# Reading a nanobody interface on YcfA

The starting design is a 125-residue nanobody that sits against a helix and the C-terminal tail of its target, the putative RNA-binding protein YcfA (HicA-like family) from Sphingomonas laterariae. Every structure and binding effect here is predicted by computation, not measured in a laboratory.

Target: MNVYYLLALAFERVYTIHTKGDEGMKSREVIKILKKAGWIEQRQSGSHKQFRHPDQPERGVVTVPHPKAEMAIGTLKSIEDKSGVALR

Starting design: QVQLVESGGGSVQAGGSLRLSCAASGSVSDLFPMGWFRQAPGKEREGVAALYIVVDRTYYANSVKGRFTVSLDNAKNTVYLQMNSLKPEDTALYYCAADPRAKGRLLSPEAYAYWGQGTQVTVSA

Structure prediction before any mutation:
């Protein structure tokens, strides 16, 4: 039995026609992207979230200021460079 | 590993519509981000549209905004490119691409390591 067939029975079909595109990026969105790419949140400590990737220890800790309604472009570039994950 | 198979190409008259499909197999968690690209004979491969489903964001080249729409069918692990109001200059080989670890810009081919074989779209005047 195909596992994708079983997942299709469990999940409603969803189409996404419109998204935000070029709007400013929120810290919550950056965190979702990092988690999807395998980055694991460390223990919480205040206004910064810290992440490590178990398969990429050489990249160290990636820090995301949170909460932020709009991330500064320089901070996004720093996170992209440190994590290797495209944000935009 | 991710395998991508495009389909839905064909010939249409200007003003017509086509819907391309990109079916993914293997590790589906590696489909994000995803991009659509095209290459006309003698030209460089160029970004057309991209989807970052985890944050519900899409990106479009200026030449296709308002005419092309990306969508996702999670049940089939398939991304679509709906192409409306087609023009002869849209004639190209269309590719889908994926790489969850891509660095750089989502409409840049350098961001992606996994590519389909391409599907031809021909728009006659």
């Amino acid at each position: 039995m195909n596992v994708y067939y079983l997942l299709a029975l469990a999940f409603e079909r969803v189409y996404t026609i419109h998204t935000k595109g070029d709007e400013g990026m929120k810290s919550r969105e950056v965190i979702k992207i990092l988690k999807k790419a395998g980055w694991i949140e460390q223990r919480q400590s205040g206004s910064h979230k810290q992440f490590r990737h178990p398969d990429q220890p050489e990249r160290g800790v990636v820090t995301v200021p949170h909460p932020k309604a709009e991330m500064a472009i320089g901070t996004l570039k720093s996170i992209e460079d440190k994590s290797g994950v495209a944000l935009r | 590993q991710v395998q991508l198979v495009e389909s839905g190409g064909g010939s249409v008259q200007a003003g017509g519509s086509l819907r391309l499909s990109c079916a993914a197999s293997g590790s589906v968690s590696d489909l994000f981000p995803m991009g659509w690209f095209r290459q006309a004979p003698g030209k460089e491969r160029e970004g057309v549209a991209a989807l970052y489903i985890v944050v519900d964001r899409t990106y479009y080249a200026n030449s296709v905004k308002g005419r092309f729409t990306v969508s996702l069918d999670n049940a089939k692990n398939t991304v679509y490119l709906q192409m409306n109001s087609l023009k002869p200059e849209d004639t190209a080989l269309y590719y889908c691409a994926a790489d969850p670890r891509a660095k750089g810009r989502l409409l840049s081919p350098e961001a992606y390591a996994y590519w389909g074989q391409g599907t031809q779209v021909t728009v006659s005047a």

Numbering runs sequentially along each chain, without an antibody scheme. Residues belong to the nanobody unless marked as the target's.

In CDR2, Y52, V54 and V55 cover the target helix around K32 and I33, while R57 forms a salt bridge with target E29. In CDR3, A102 and L106 make backbone hydrogen bonds with target A86 and R88 in the tail. Each new design is built from, and compared with, the best so far, called the working design.

## The binding loops

Q: V55 rests on target E29 and I33, and R105 lies near the like-charged target R88. What effect do V55K and R105E have on binding?

A: Unfavourable: predicted binding suffers greatly, and no reliable pose emerges. Lysine may fit poorly against the nonpolar target I33, but neither substitution is isolated.

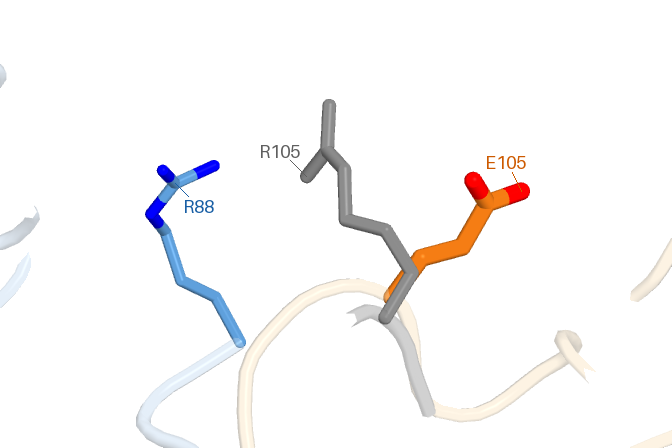
R105E overlaid on the earlier pose beside target R88, with the old side chain gray, the new one orange and the target blue. Each close-up shows one of several predicted models, with close polar atoms joined by dashes; the discussion ignores those that don't recur across predictions.

Q: T58 grazes target T19 and G21, and P100 has no steady contact. Do T58S and P100I gain or lose affinity?

A: Neither; predicted affinity is about the same, and the working design stays. The pose shifts, and S58 gains a backbone hydrogen bond with target G21 while A102 loses its own with target A86. The changes may offset each other.

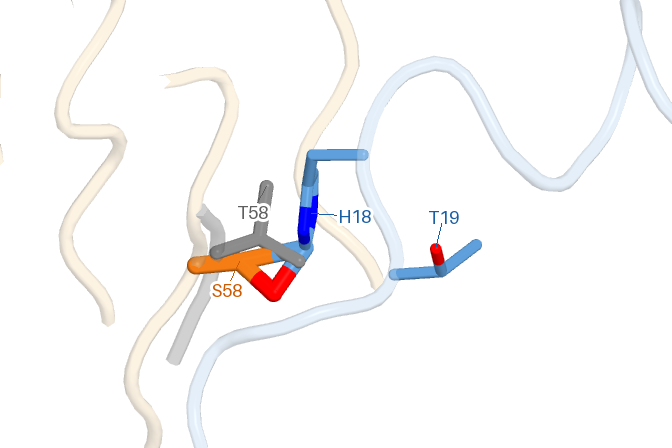
T58S with target H18 and T19.

Q: Neither G26 nor P33 in CDR1 steadily touches the target. How do G26R and P33S look for binding?

A: Promising: predicted binding improves, and both are carried forward. Neither new residue makes steady contact, but the S29 backbone now hydrogen-bonds to target K36, F32 packs on target A37, and K103 bonds to the backbone of target G84. Removing proline may let CDR1 settle against the helix.

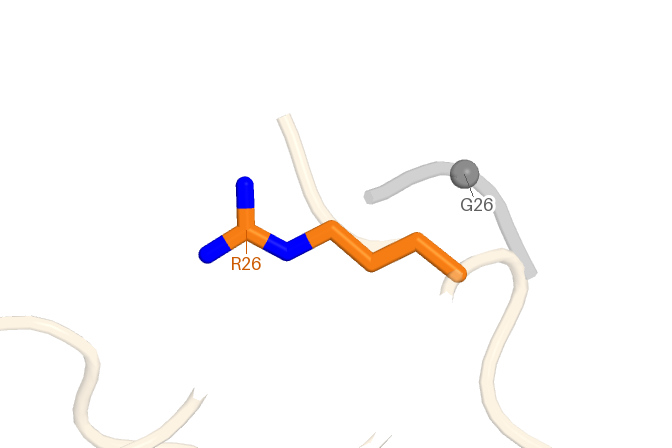
G26R, with no target residue close enough to draw.

## The target's tail

Q: Y52 packs on target I33 and L87 and hydrogen-bonds to the backbone of target A86; L106 lies against target R88. Characterise the effect of Y52M with L106G.

A: Unfavourable: modelled binding is far weaker. The pose shifts, and both replacements only brush their former partners. Methionine lacks tyrosine's ring and hydroxyl, and glycine has no side chain, so both probably loosen the hold on the tail.

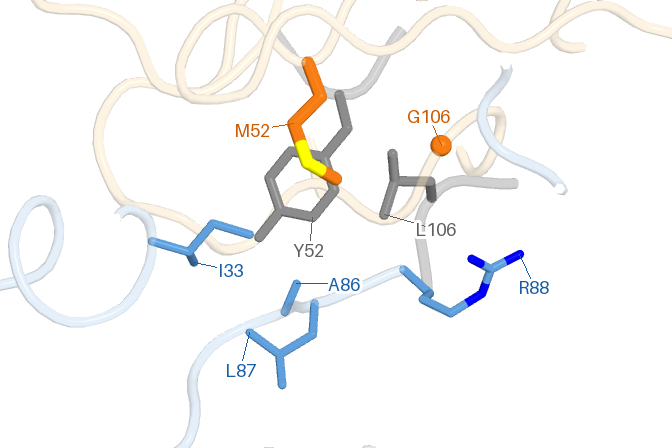
Y52M and L106G with target I33, A86, L87 and R88.

Q: A102 pairs its backbone with target A86, and L106 packs on target R88. Does the A102P, L106I design gain or lose affinity?

A: It loses predicted affinity. P102 keeps the backbone bond and adds packing, while I106 both packs on and bonds to target R88. Elsewhere, K103 loses target G84 and D73 loses target Y15. The local contacts do not explain the decline.

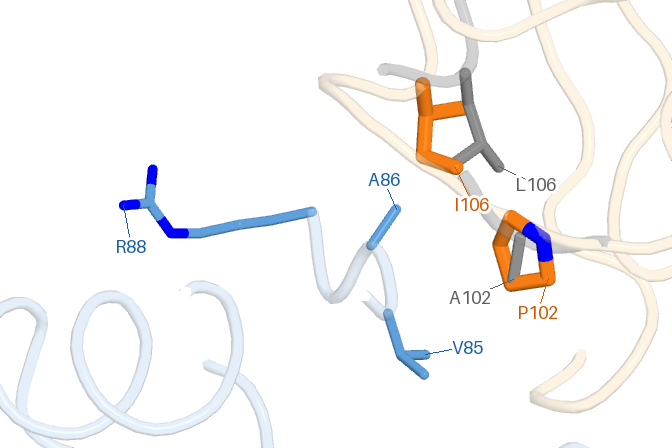
A102P and L106I with target V85, A86 and R88.

## The target's strand and helix

Q: L51 and R101 have no steady target contacts. How do L51W and R101S look?

A: Promising: computed binding improves, and both join the working design. W51 reaches I17 on a target strand, while S101 makes no steady contact. The large ring may add useful nonpolar packing, though the credit could be shared. The same K103 and D73 contacts vanish as in the previous design, so they appear dispensable.

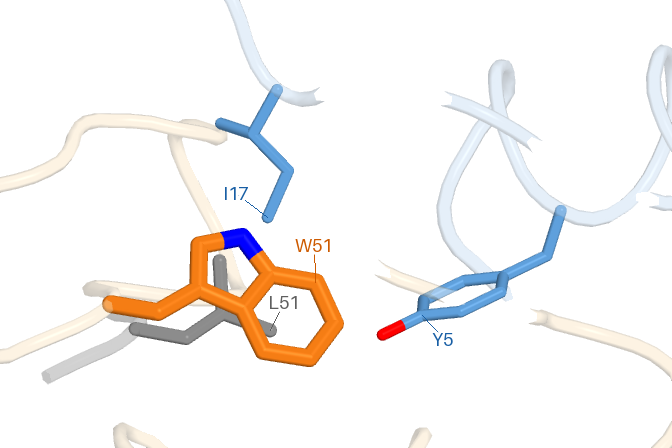
L51W with target Y5 and I17.

Q: L31 skims target K36, and F32 packs on target K36 and A37. What is the effect of L31R with F32L?

A: Unfavourable: predicted binding drops sharply. L32 keeps both partners, but A102 loses its bond to target A86. Leucine may cover the helix less well than a flat ring, and R31 brings positive charge near the target lysine.

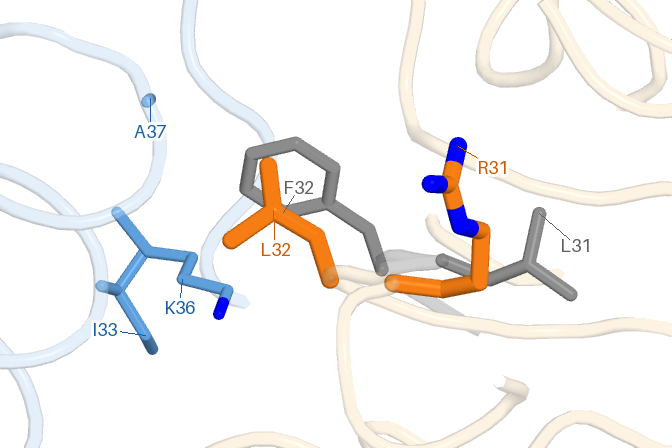
F32L and L31R with target I33, K36 and A37.

Q: Y52 links target I33 to target A86 and L87, while G104 hardly touches target A86. Do Y52L and G104P raise or lower affinity?

A: They lower predicted affinity greatly. P104 reaches target G84, but L52 retains only target L87, and S29 loses its hydrogen bond. Leucine seems unable to hold helix and tail together, and proline may also constrain CDR3.

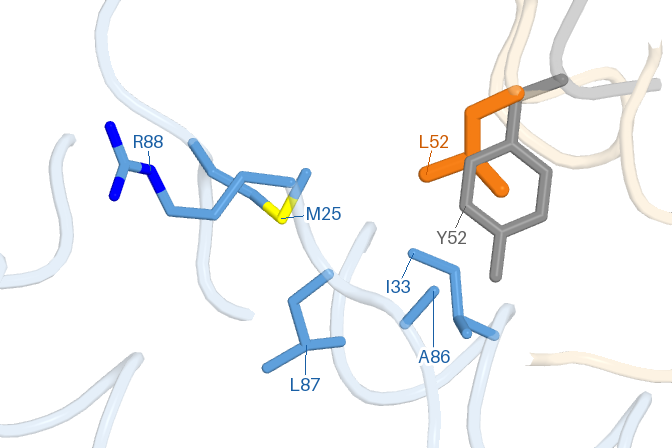
Y52L with target M25, I33, A86, L87 and R88.

Q: D56 grazes target I17 and T19. R105, still near target R88, now bonds to that residue's backbone and forms a salt bridge with target E80. How do D56Y and R105K look?

A: Poor; modelled binding deteriorates badly. Y56 packs on target I17, but K105 keeps only the unfavourable proximity to target R88, and L106 loses its packing there. Arginine's broad guanidinium group may supply bonds that charge alone cannot.

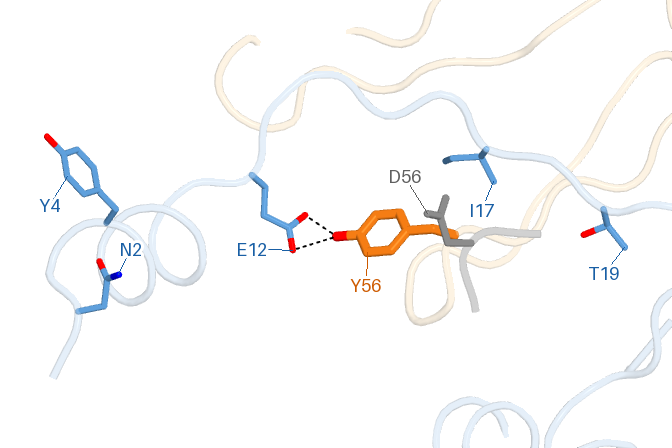
D56Y with target N2, Y4, E12, I17 and T19.

Q: W51 packs on target I17, and Y52 spans target I33, A86 and L87. Characterise the effect of W51L with Y52L.

A: Unfavourable: predicted binding suffers. L51 touches target H18 instead, and L52 keeps only target I33. Leucine at 52 again holds just one side and cannot make tyrosine's side-chain hydrogen bond, which plausibly contributes to the loss.

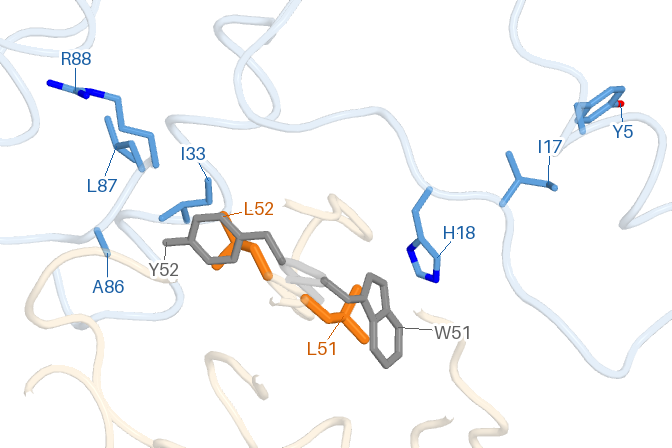
Y52L and W51L with target Y5, I17, H18, I33, A86, L87 and R88.

Q: F32 covers target K36 and A37, while R105 pairs with target E80 and sits by target R88. Does the F32D, R105E design gain or lose affinity?

A: It loses a great deal of predicted affinity. D32 and E105 form salt bridges with target K36 and R88 respectively, but the ring's packing, the target E80 bridge and the backbone bonds of S29 and A102 disappear. Exposed charge pairs compete with water and probably cannot repay those losses.

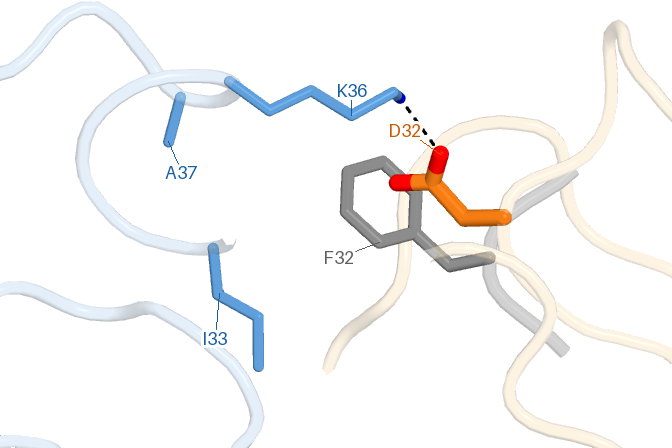
F32D with target I33, K36 and A37.

Q: F32 rests on target K36 and A37, and V54 on target K32, I33 and K36. How do F32V and V54I look?

A: Poor; computed binding is much worse. V32 no longer reaches target A37, and I54 trades packing on target K32 for a backbone hydrogen bond. S29 and A102 again lose their bonds, suggesting that even conservative changes can unseat neighbouring loops.

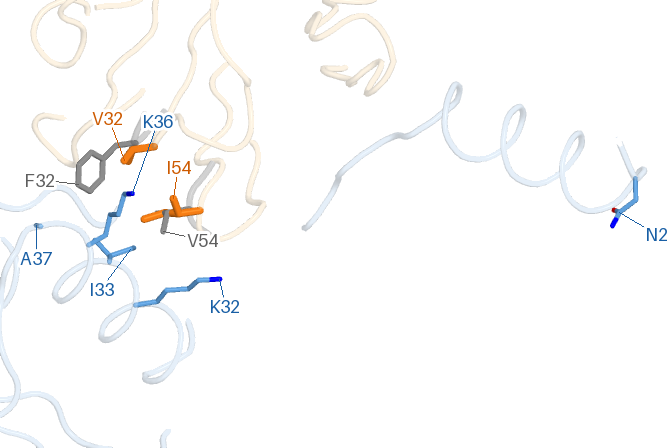
V54I and F32V with target N2, K32, I33, K36 and A37.

## The far end of CDR2

Q: R26 has no steady contact, and Y59 lies on target G21. What effect do R26G and Y59F have?

A: Favourable: predicted binding improves, and both are kept. G26 makes no steady contact, while F59 packs on target R88. Without its hydroxyl, the ring may sit more comfortably against the tail. Reverting position 26 also hints that P33S drove the earlier gain, though neither point is tested alone.

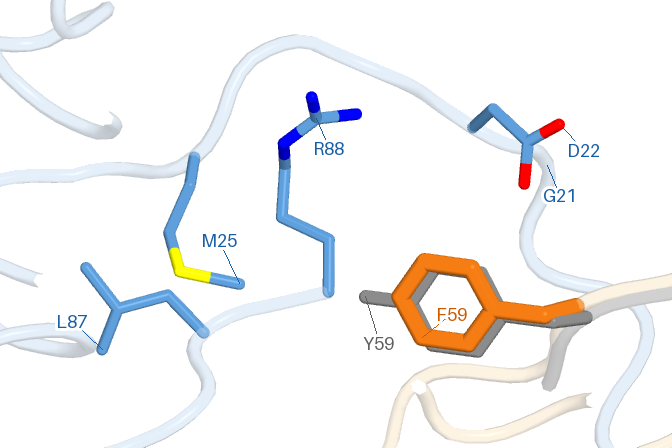
Y59F with target G21, D22, M25, L87 and R88.

Q: T58 packs on target H18, and F59 on target R88. Do T58I and F59I gain or lose affinity?

A: They lose predicted affinity heavily. I58 stays on target H18, but I59 touches target G21 instead of the tail, and D73 loses a salt bridge with target R13. A flat ring probably suits the target arginine better than a branched chain.

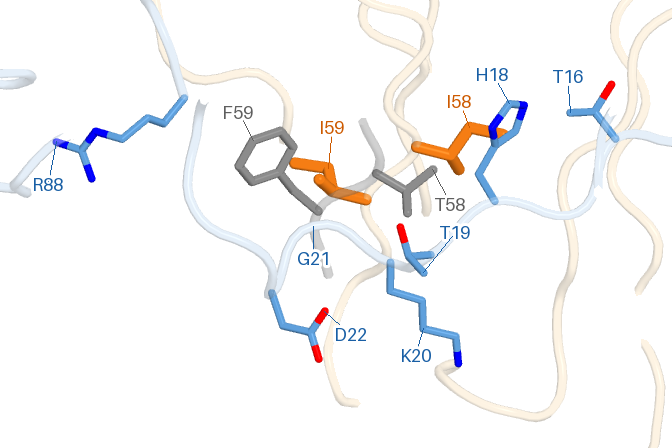
T58I and F59I with target T16, H18, T19, K20, G21, D22 and R88.

## The helix face and its flanks

Q: L31 only brushes target K36, whereas F32 packs on target K36 and A37. How do L31M and F32I look?

A: Poor; modelled binding falls steeply. M31 has no steady contact, I32 misses target A37, and S29 loses its bond. Like valine, isoleucine appears too short to replace the ring.

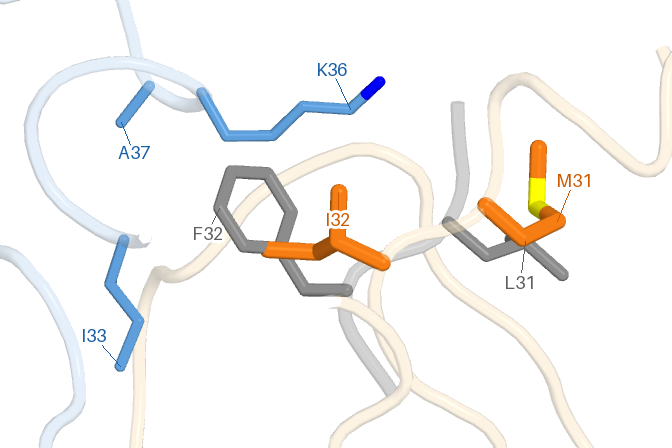
F32I and L31M with target I33, K36 and A37.

Q: F32 and V54 together cover the target helix from K32 to A37. Characterise the effect of F32W with V54R.

A: Unfavourable: predicted binding is far worse, with no dependable pose. Arginine between target K32 and K36 would invite repulsion, and tryptophan may add crowding.

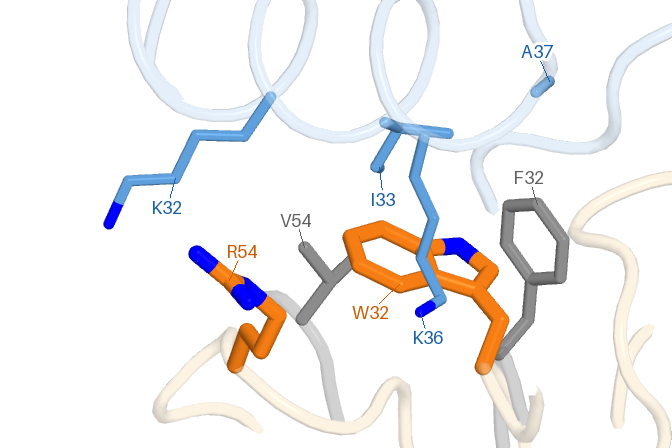
V54R and F32W overlaid on the earlier pose, with target K32, I33, K36 and A37.

Q: The S29 backbone bonds to target K36, and F32 packs on target K36 and A37. Does the S29T, F32W design gain or lose affinity?

A: It loses predicted affinity. W32 retains both partners, but T29 makes no steady contact and D73 loses target R13. Tryptophan can be accommodated here, which points to V54R as the likelier cause of the previous design's lost pose.

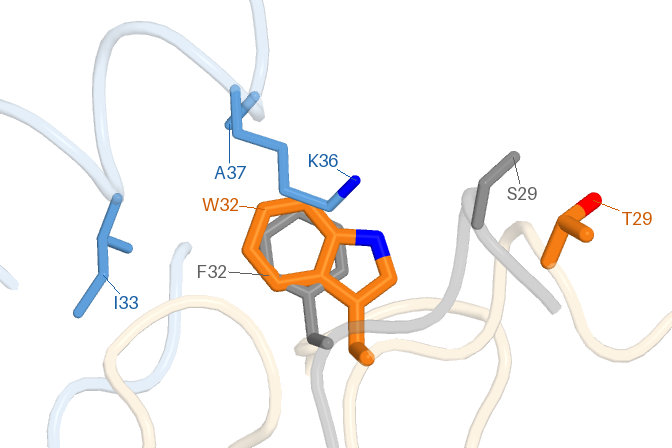
F32W and S29T with target I33, K36 and A37.

Q: D56 packs on and hydrogen-bonds to target H18. R57 bonds to the backbone of target E23 and G24, packs on target M25, and forms a salt bridge with target E29, despite the nearby target K26. How do D56Y and R57S look?

A: Poor; computed binding deteriorates severely. Y56 only grazes target I17 and H18. S57 touches target K20 and hydrogen-bonds to target E29, but the salt bridge and backbone bonds are gone. Serine probably lacks the reach and charge this site rewards.

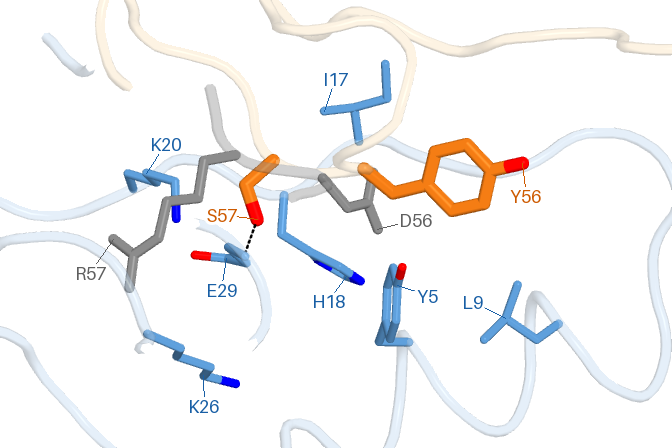
R57S and D56Y with target Y5, L9, I17, H18, K20, K26 and E29.

## What the target wants

The best design carries P33S, L51W, R101S and Y59F. It is predicted to bind far better than the start, with a confidently modelled interface.

Best design: QVQLVESGGGSVQAGGSLRLSCAASGSVSDLFSMGWFRQAPGKEREGVAAWYIVVDRTFYANSVKGRFTVSLDNAKNTVYLQMNSLKPEDTALYYCAADPSAKGRLLSPEAYAYWGQGTQVTVSA

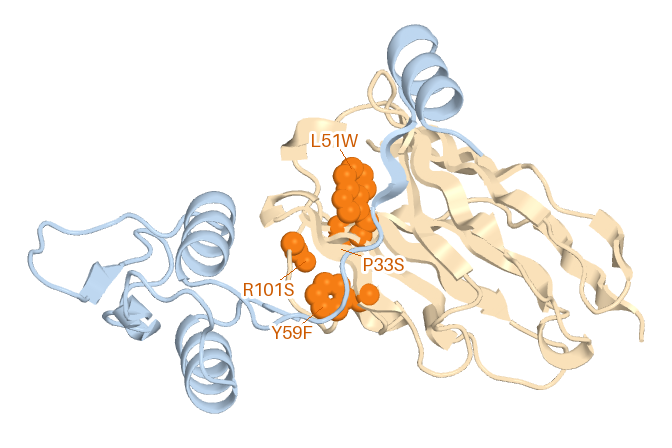
The whole complex, with the target pale blue, the nanobody pale orange and side chains that differ from the start as orange spheres.

On the target helix, the predictions favour F32 against target K36 and A37, compact nonpolar V54 and V55, and Y52 linking target I33 to the tail. They favour a long, positive R57 at target E29 and a small, polar D56 at target H18. Along the tail, they favour F59 and L106 packing on target R88, R105 pairing with target E80, and the backbone bonds of A102 and L106. S33, W51 and S101 accompany gains but make no steady contact in the best design, so any benefit may be indirect.

Because substitutions come in pairs, these preferences are inferences. The predictions argue against replacing F32 or Y52, putting positive side chains at 54 or 55, shortening R57, and trading established packing for new salt bridges.